# Side-chain swaps in a nanobody against a bacterial cell division protein

The target is a bacterial cell division protein: MPQLILDTIIEAPLSVVFDLARSIDLHMYSTKKTGEKAIDGVTTGLIEVGQHVRWRARHLGVKQTLTVQITAMEKSHFFEDRMTQGVFHSMDHQHIFKELEHGKVLMRDVFNFKAPLGVLGRLAEWLFLTRYMLRFLEERNQVIKEVAESGKYRLYLPV

The starting nanobody, numbered sequentially rather than by an antibody scheme, is: EVQLVESGGGVVQPGRSLRLSCAASGFTLRDYSMHWVRQAPGKGLEWIGNIKFDGDTKYNPSLKSLVTISRDDSTNTLYLQMNSLRAEDTAIYYCARGYSVRFDGEDFYLFSSWGKGTLVTVSS

All structures and outcomes here are computed predictions rather than measurements, and real binding may differ.

## Phe108Lys + Ser112Tyr

In the binder's CDR3 loop, Phe108 rests against target Trp126, and Ser112 hydrogen-bonds to target Glu138. Phe108Lys + Ser112Tyr yields a binder predicted to grip the target less firmly than the starting design, which remains the running best. The mutant cannot be placed reliably on the target, and either swap could be responsible.

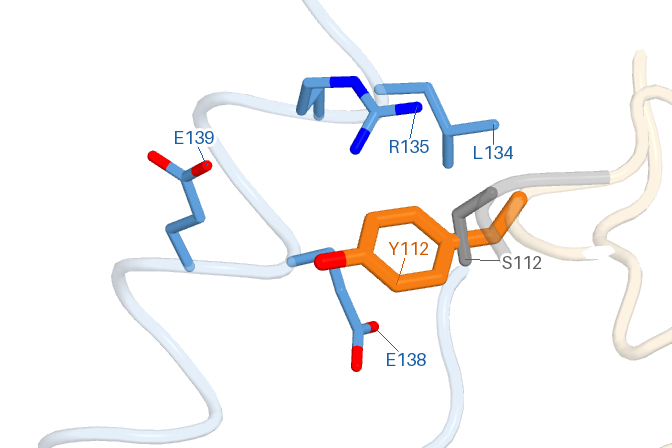
Ser112Tyr, with the old side chain gray, the new one orange, and target Leu134, Arg135, Glu138 and Glu139 blue. Each close-up shows one of several predicted models, with close polar atoms joined by dashes; the description keeps to bonds found in a majority of the models.

## Phe53Trp + Arg102Ser

Phe53 in CDR2 touches target Ile9, while Arg102 in CDR3 shares a backbone hydrogen bond with target Gln3. With Phe53Trp + Arg102Ser, predicted association is favored over the running best, and both swaps are kept. Trp53 hydrogen-bonds to target Asp7 and lies against Asp7, Ile9, Leu100 and Leu106, while Ser102 preserves the backbone bond. The indole's broader face and NH donor plausibly suit this hydrophobic patch with its acidic edge, although neither swap is tested alone.

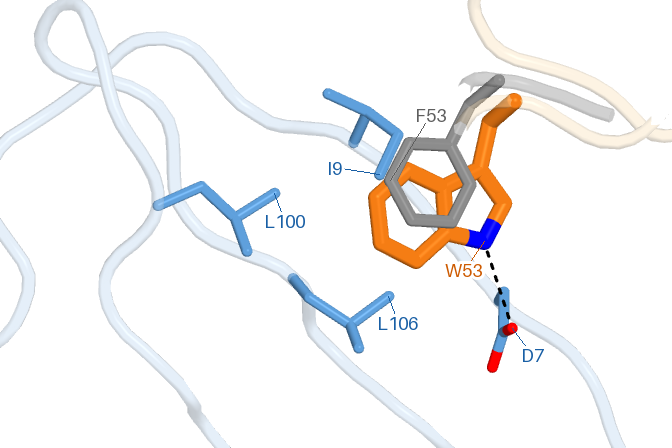
Phe53Trp with target Asp7, Ile9, Leu100 and Leu106.

## Ser100Ala + Phe103Asn

In CDR3, Ser100 pairs its backbone with target Ile5, and Phe103 contacts target Pro2 and Trp126. The computed outcome of Ser100Ala + Phe103Asn is improved engagement, making this the running best. Ala100 retains the pairing. Asn103 still touches target Trp126, and both it and binder Asp104 hydrogen-bond to the backbone of target Met1. Polar groups may suit this chain end, but the two swaps' effects cannot be separated.

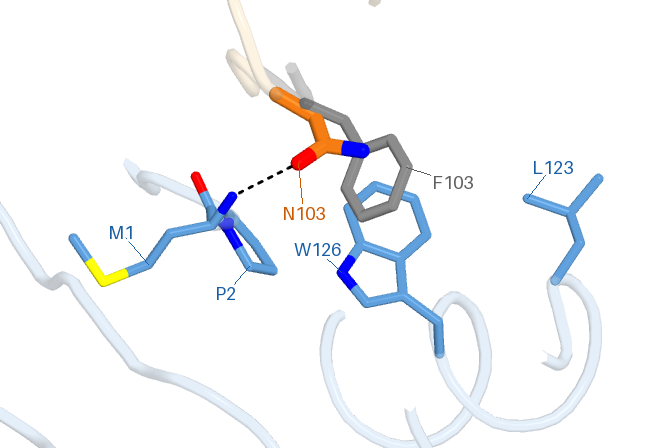
Phe103Asn with target Met1, Pro2, Leu123 and Trp126.

## Arg97Lys + Ala100Ser

Arg97, at the base of CDR3, forms a salt bridge with target Glu138, and Ala100 bonds to the backbone of target Ile5. Arg97Lys + Ala100Ser seems to enhance predicted affinity, so the lysine and the restored serine are carried forward. Both interactions persist. Binder Phe111 gains a backbone hydrogen bond to target Arg131, while binder Val101 loses contact with target Leu4. These small shifts do not clearly explain the gain.

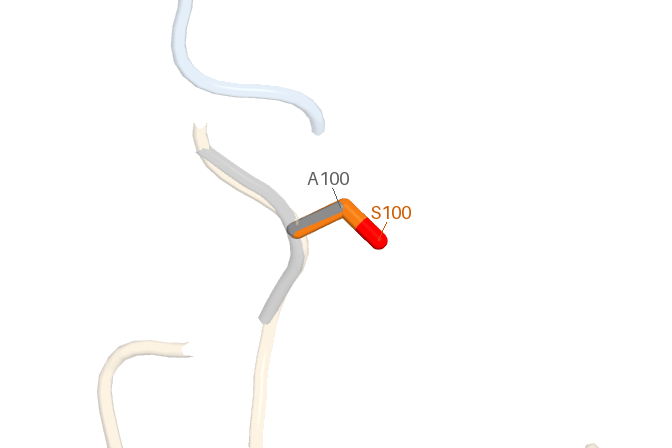
Ala100Ser, with no target residue near enough to be drawn.

## Phe108Thr + Ser112His

Binder Phe108 lies against target Trp126 and Leu127, and Ser112 bonds to target Glu138. Phe108Thr + Ser112His yields a binder expected to hold the target far less firmly than the running best. No dependable complex emerges, though lost aromatic packing and crowding at position 112 are both possible causes.

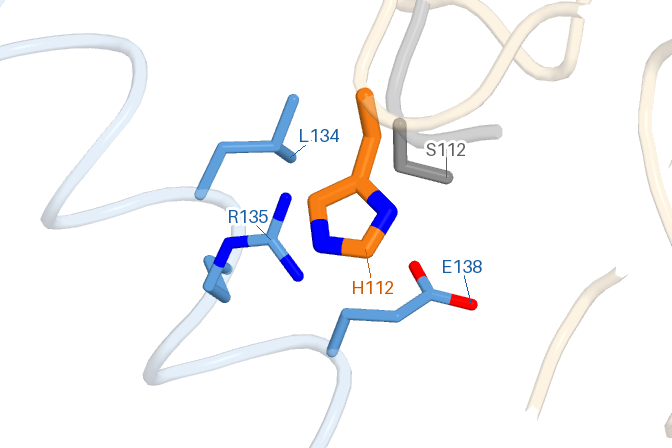
Ser112His with target Leu134, Arg135 and Glu138.

## Asp31Glu + Tyr99Phe

Asp31 in CDR1 touches target Ile9 and forms a salt bridge with Lys145, close to the like-charged Glu149. Tyr99 in CDR3 contacts target Leu6, Leu134 and Glu138, hydrogen-bonding to the last. With Asp31Glu + Tyr99Phe, modelled association is strongly disfavored relative to the running best. The new contacts are uncertain. Removing the tyrosine hydroxyl may cost the hydrogen bond, or the longer acid may fit its salt bridge poorly.

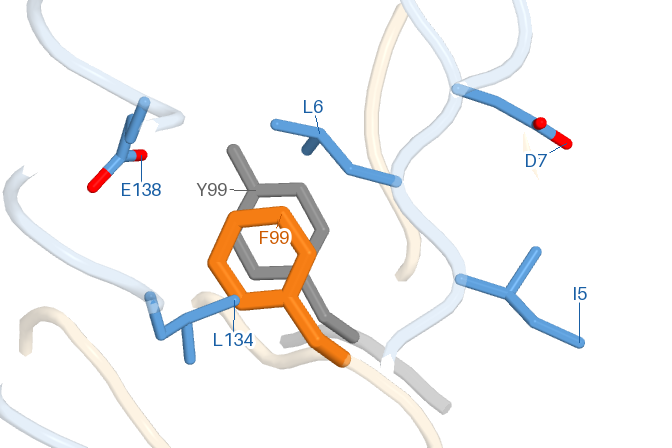
Tyr99Phe with target Ile5, Leu6, Asp7, Leu134 and Glu138.

## Tyr32Lys + Asn103Phe

Tyr32 in CDR1 hydrogen-bonds to target Gln142, and binder Asn103 touches target Trp126. The predicted outcome of Tyr32Lys + Asn103Phe is a large loss of engagement, with no trustworthy placement. Because earlier designs accommodate Phe103, suspicion falls more on Lys32, which replaces a rigid ring with a flexible, charged chain.

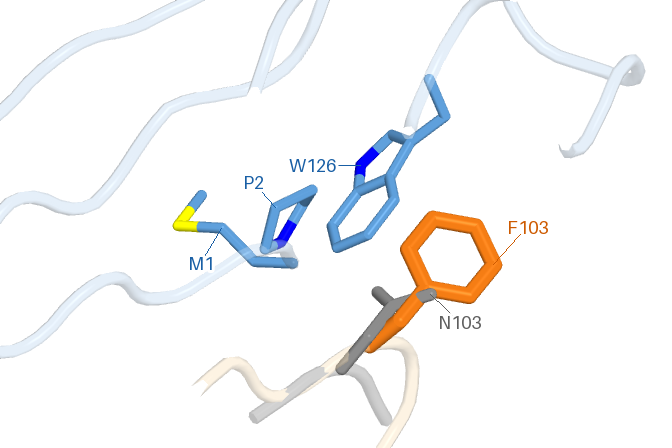
Asn103Phe with target Met1, Pro2 and Trp126.

## Ser112His

Here the only change is at binder Ser112, a hydrogen-bond partner of target Glu138. Ser112His seems to diminish predicted affinity sharply against the running best. Although the complex is unresolved, this swap alone suffices for a large loss, perhaps because an imidazole cannot fit where the small hydroxyl meets the target helix. The earlier double mutant therefore says little about Phe108Thr.

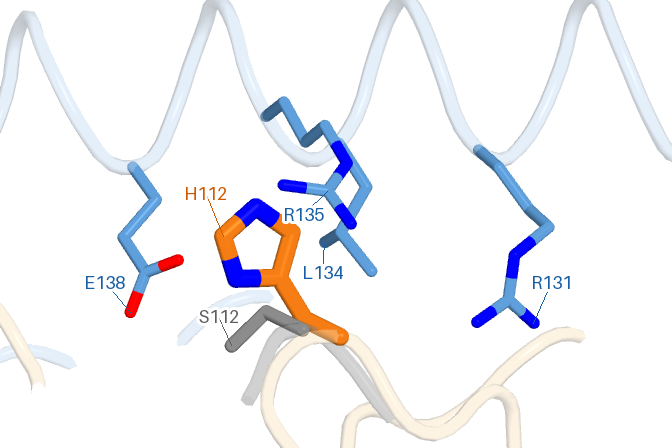
Ser112His with target Arg131, Leu134, Arg135 and Glu138.

## Val101Ile + Phe108Leu

In CDR3, Val101 touches target Thr130, and Phe108 covers target Trp126 and Leu127. Val101Ile + Phe108Leu yields a binder predicted to grip far less firmly than the running best. Ile101 reaches target Leu4, Trp126 and Thr130, and binder Leu110 gains contact with target Leu134, but Leu108 only grazes target Trp126. Losing the aromatic ring may outweigh the added packing, though neither swap is isolated.

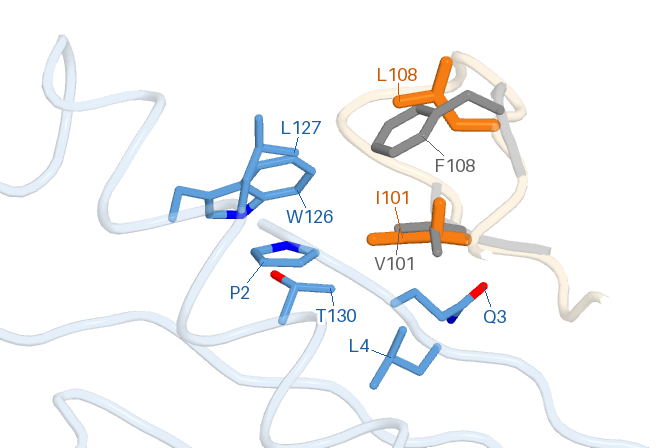
Val101Ile + Phe108Leu with target Leu4, Trp126, Leu127 and Thr130.

## Tyr32Arg + Ser102Met

Binder Tyr32 bonds to target Gln142, and Ser102 pairs with the backbone of target Gln3. For the binder carrying Tyr32Arg + Ser102Met, computed association is heavily disfavored relative to the running best. Its position on the target is unclear. A second loss with a cation at position 32 suggests a preference for tyrosine, although the methionine may contribute.

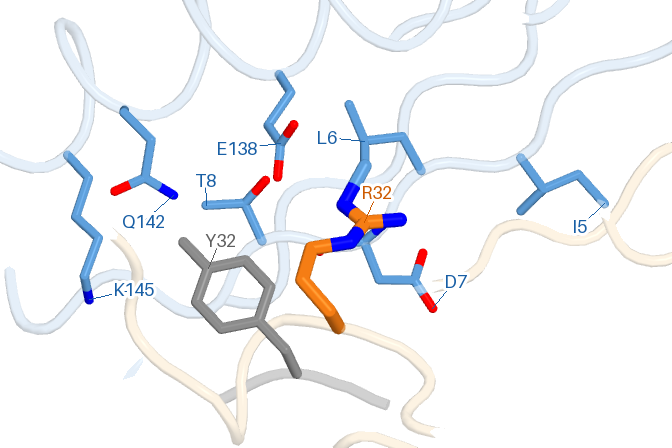
Tyr32Arg with target residues including Asp7, Glu138, Gln142 and Lys145.

## Trp53Tyr + Lys97Ala

Binder Trp53 bonds to target Asp7 and covers Ile9, Leu100 and Leu106, while binder Lys97 pairs with target Glu138. The expected outcome of Trp53Tyr + Lys97Ala is a large loss of engagement. No reliable structure results, but alanine cannot form the salt bridge, and tyrosine probably covers less of the hydrophobic patch.

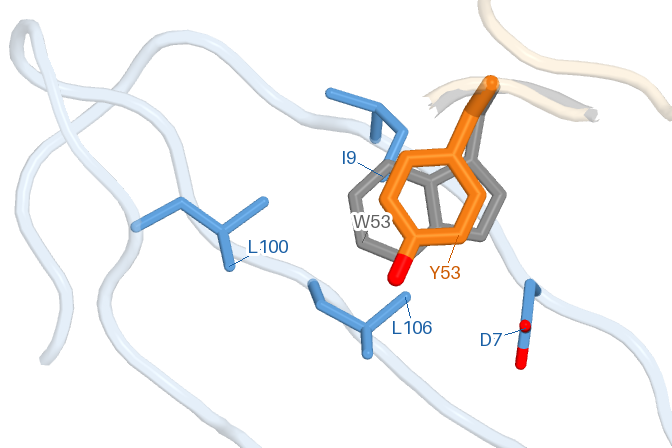
Trp53Tyr, laid onto the earlier design's pose, with target Asp7, Ile9, Leu100 and Leu106.

## Val101Tyr

Binder Val101 sits between the two backbone-paired CDR3 residues and touches target Thr130. Val101Tyr seems to enhance predicted affinity, and the mutant becomes the running best. Tyr101 contacts target Pro2, Leu4 and Thr130 and hydrogen-bonds to Trp126. Its ring likely helps by spanning the target's first strand and the neighboring helix while offering a polar tip. The gain comes despite binder Asn103 and Leu110 losing their packing against target Trp126 and Thr130, respectively.

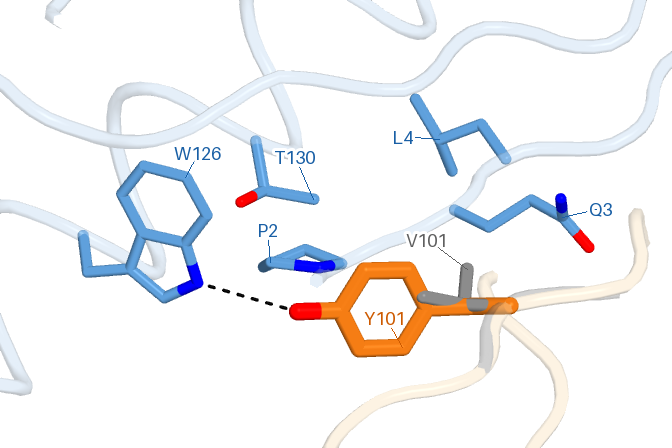
Val101Tyr with target Pro2, Gln3, Leu4, Trp126 and Thr130.

## Phe111Ser + Ser112Val

Late in CDR3, Phe111 brushes target Leu134. Ser112 now touches that leucine too, bonds to target Glu138 and makes a backbone hydrogen bond to target Arg135. Phe111Ser + Ser112Val yields a binder modelled as gripping far less firmly than the running best, with no well-defined complex. Valine lacks the hydroxyl that probably engages Glu138, and Phe111 may help support the loop.

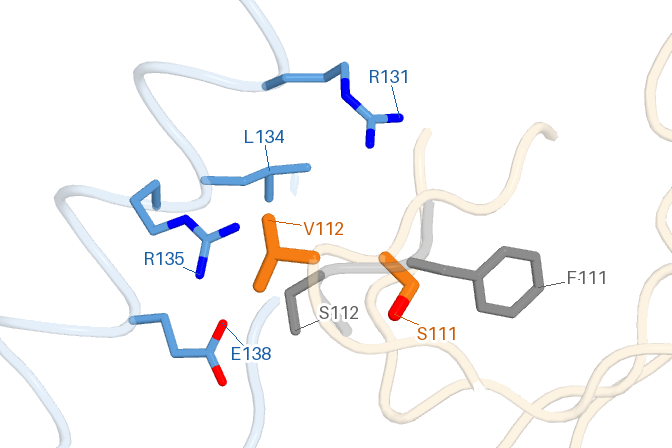
Phe111Ser + Ser112Val with target Arg131, Leu134, Arg135 and Glu138.

## Asn103Ser + Leu110Gly

These CDR3 residues make only glancing contacts, Asn103 with target Met1 and Pro2, and Leu110 with target Leu4, Thr130 and Leu134. With Asn103Ser + Leu110Gly, predicted association is strongly disfavored relative to the running best. The binding arrangement is uncertain, and such light contacts do not explain the loss. Glycine may make the loop too flexible.

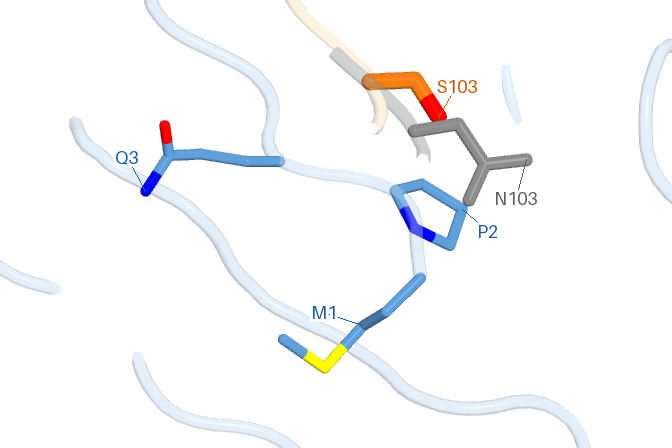
Asn103Ser with target Met1, Pro2 and Gln3.

## Ser112Met

Binder Ser112 meets the target helix at Leu134, Arg135 and Glu138. The computed outcome of Ser112Met alone is a large loss of engagement, without a credible placement. Methionine is longer and offers Glu138 no side-chain donor, so a need for a small hydrogen-bonding residue would fit this result and those with tyrosine, histidine and valine.

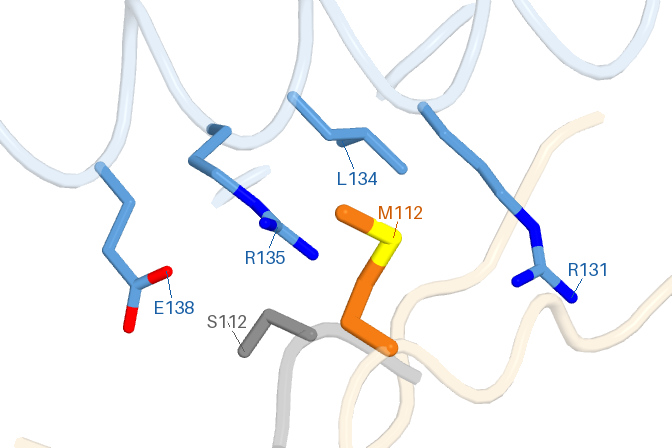
Ser112Met with target Arg131, Leu134, Arg135 and Glu138.

## Ser102Leu + Phe111Trp

Binder Ser102 pairs with the backbone of target Gln3, and Phe111 skims target Leu134. Ser102Leu + Phe111Trp seems to diminish predicted affinity greatly against the running best. New contacts cannot be assigned. Added bulk at either site might distort CDR3, although the starting design accommodates arginine at position 102.

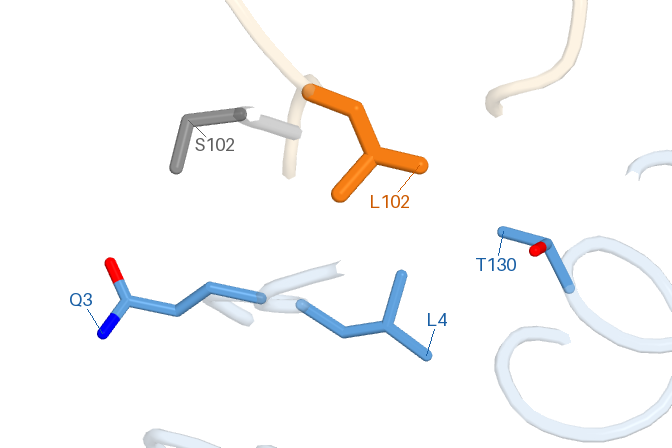
Ser102Leu with target Gln3, Leu4 and Thr130.

## Ser100Tyr + Ser102Phe

Binder Ser100 and Ser102 make backbone bonds to target Ile5 and Gln3. Ser100Tyr + Ser102Phe yields a binder expected to grip far less firmly than the running best, and its orientation is unresolved. Although backbone bonds require no particular side chain, aromatic rings on both sides of Tyr101 may keep the loop from aligning with the target strand.

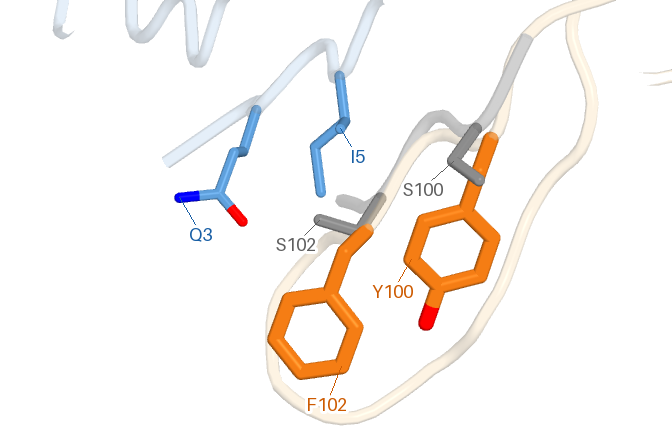
Ser100Tyr + Ser102Phe with target Gln3 and Ile5.

## Arg30Glu + Leu110Phe

Arg30 in CDR1 lies near the like-charged target Lys104, and binder Leu110 lightly touches target Leu4, Thr130 and Leu134. With Arg30Glu + Leu110Phe, modelled association is strongly disfavored relative to the running best. No convincing complex is found. Reversing the charge should ease repulsion, so the phenylalanine may crowd the interface, but either swap could be at fault.

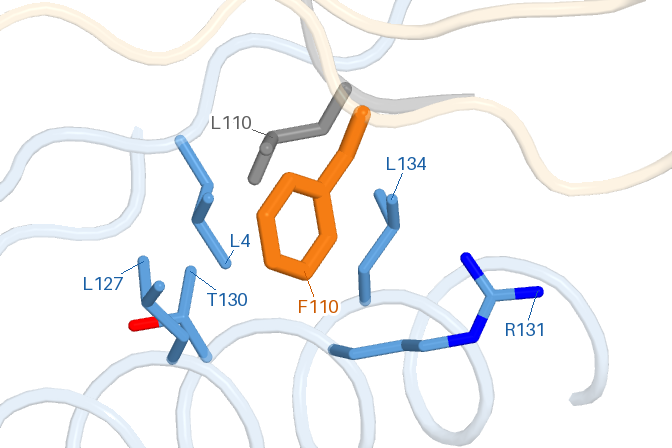
Leu110Phe with target Leu4, Leu127, Thr130, Arg131 and Leu134.

## Phe53Trp + Arg97Lys + Val101Tyr + Arg102Ser + Phe103Asn

The best design overall carries these five swaps. Its interface is confidently modelled, and it is predicted to bind far better than the starting nanobody.

Its sequence is: EVQLVESGGGVVQPGRSLRLSCAASGFTLRDYSMHWVRQAPGKGLEWIGNIKWDGDTKYNPSLKSLVTISRDDSTNTLYLQMNSLRAEDTAIYYCAKGYSYSNDGEDFYLFSSWGKGTLVTVSS

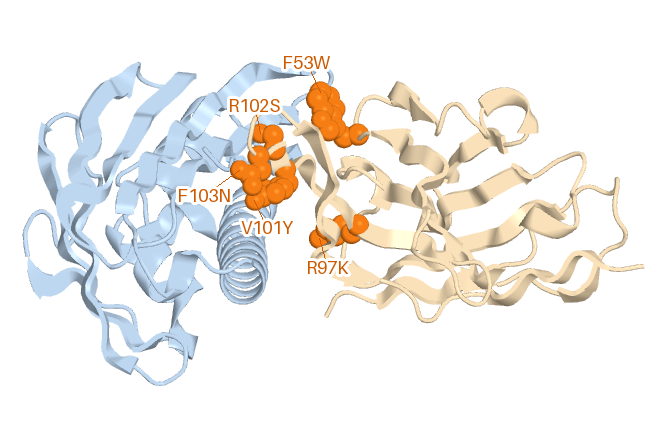
The whole final complex, with the target pale blue, the binder pale orange and the changed side chains as orange spheres.

## What the target wants from a binder

The predictions favor a CDR3 that pairs its backbone with target Gln3 and Ile5, with small residues at binder positions 100 and 102. They also favor aromatics that both pack and hydrogen-bond: Trp53 by target Asp7 and Ile9, Tyr99 by target Leu6 and Leu134, and Tyr101 between target Leu4 and Trp126. Only Tyr101 is a gain shown by a single swap.

Target Glu138 is the polar hub, met by binder Lys97, Tyr99 and Ser112. In CDR1, Asp31 and Tyr32 add bonds to target Lys145 and Gln142.

The clearest change to avoid is enlarging binder Ser112. Paired swaps argue, less certainly, against a cation at binder position 32, removing the charge at 97, losing the hydroxyl at 99 or the ring at 108, and placing large hydrophobic residues at 100 or 102. The predictions also favor keeping binder Leu110 and Phe111, however lightly they touch the target.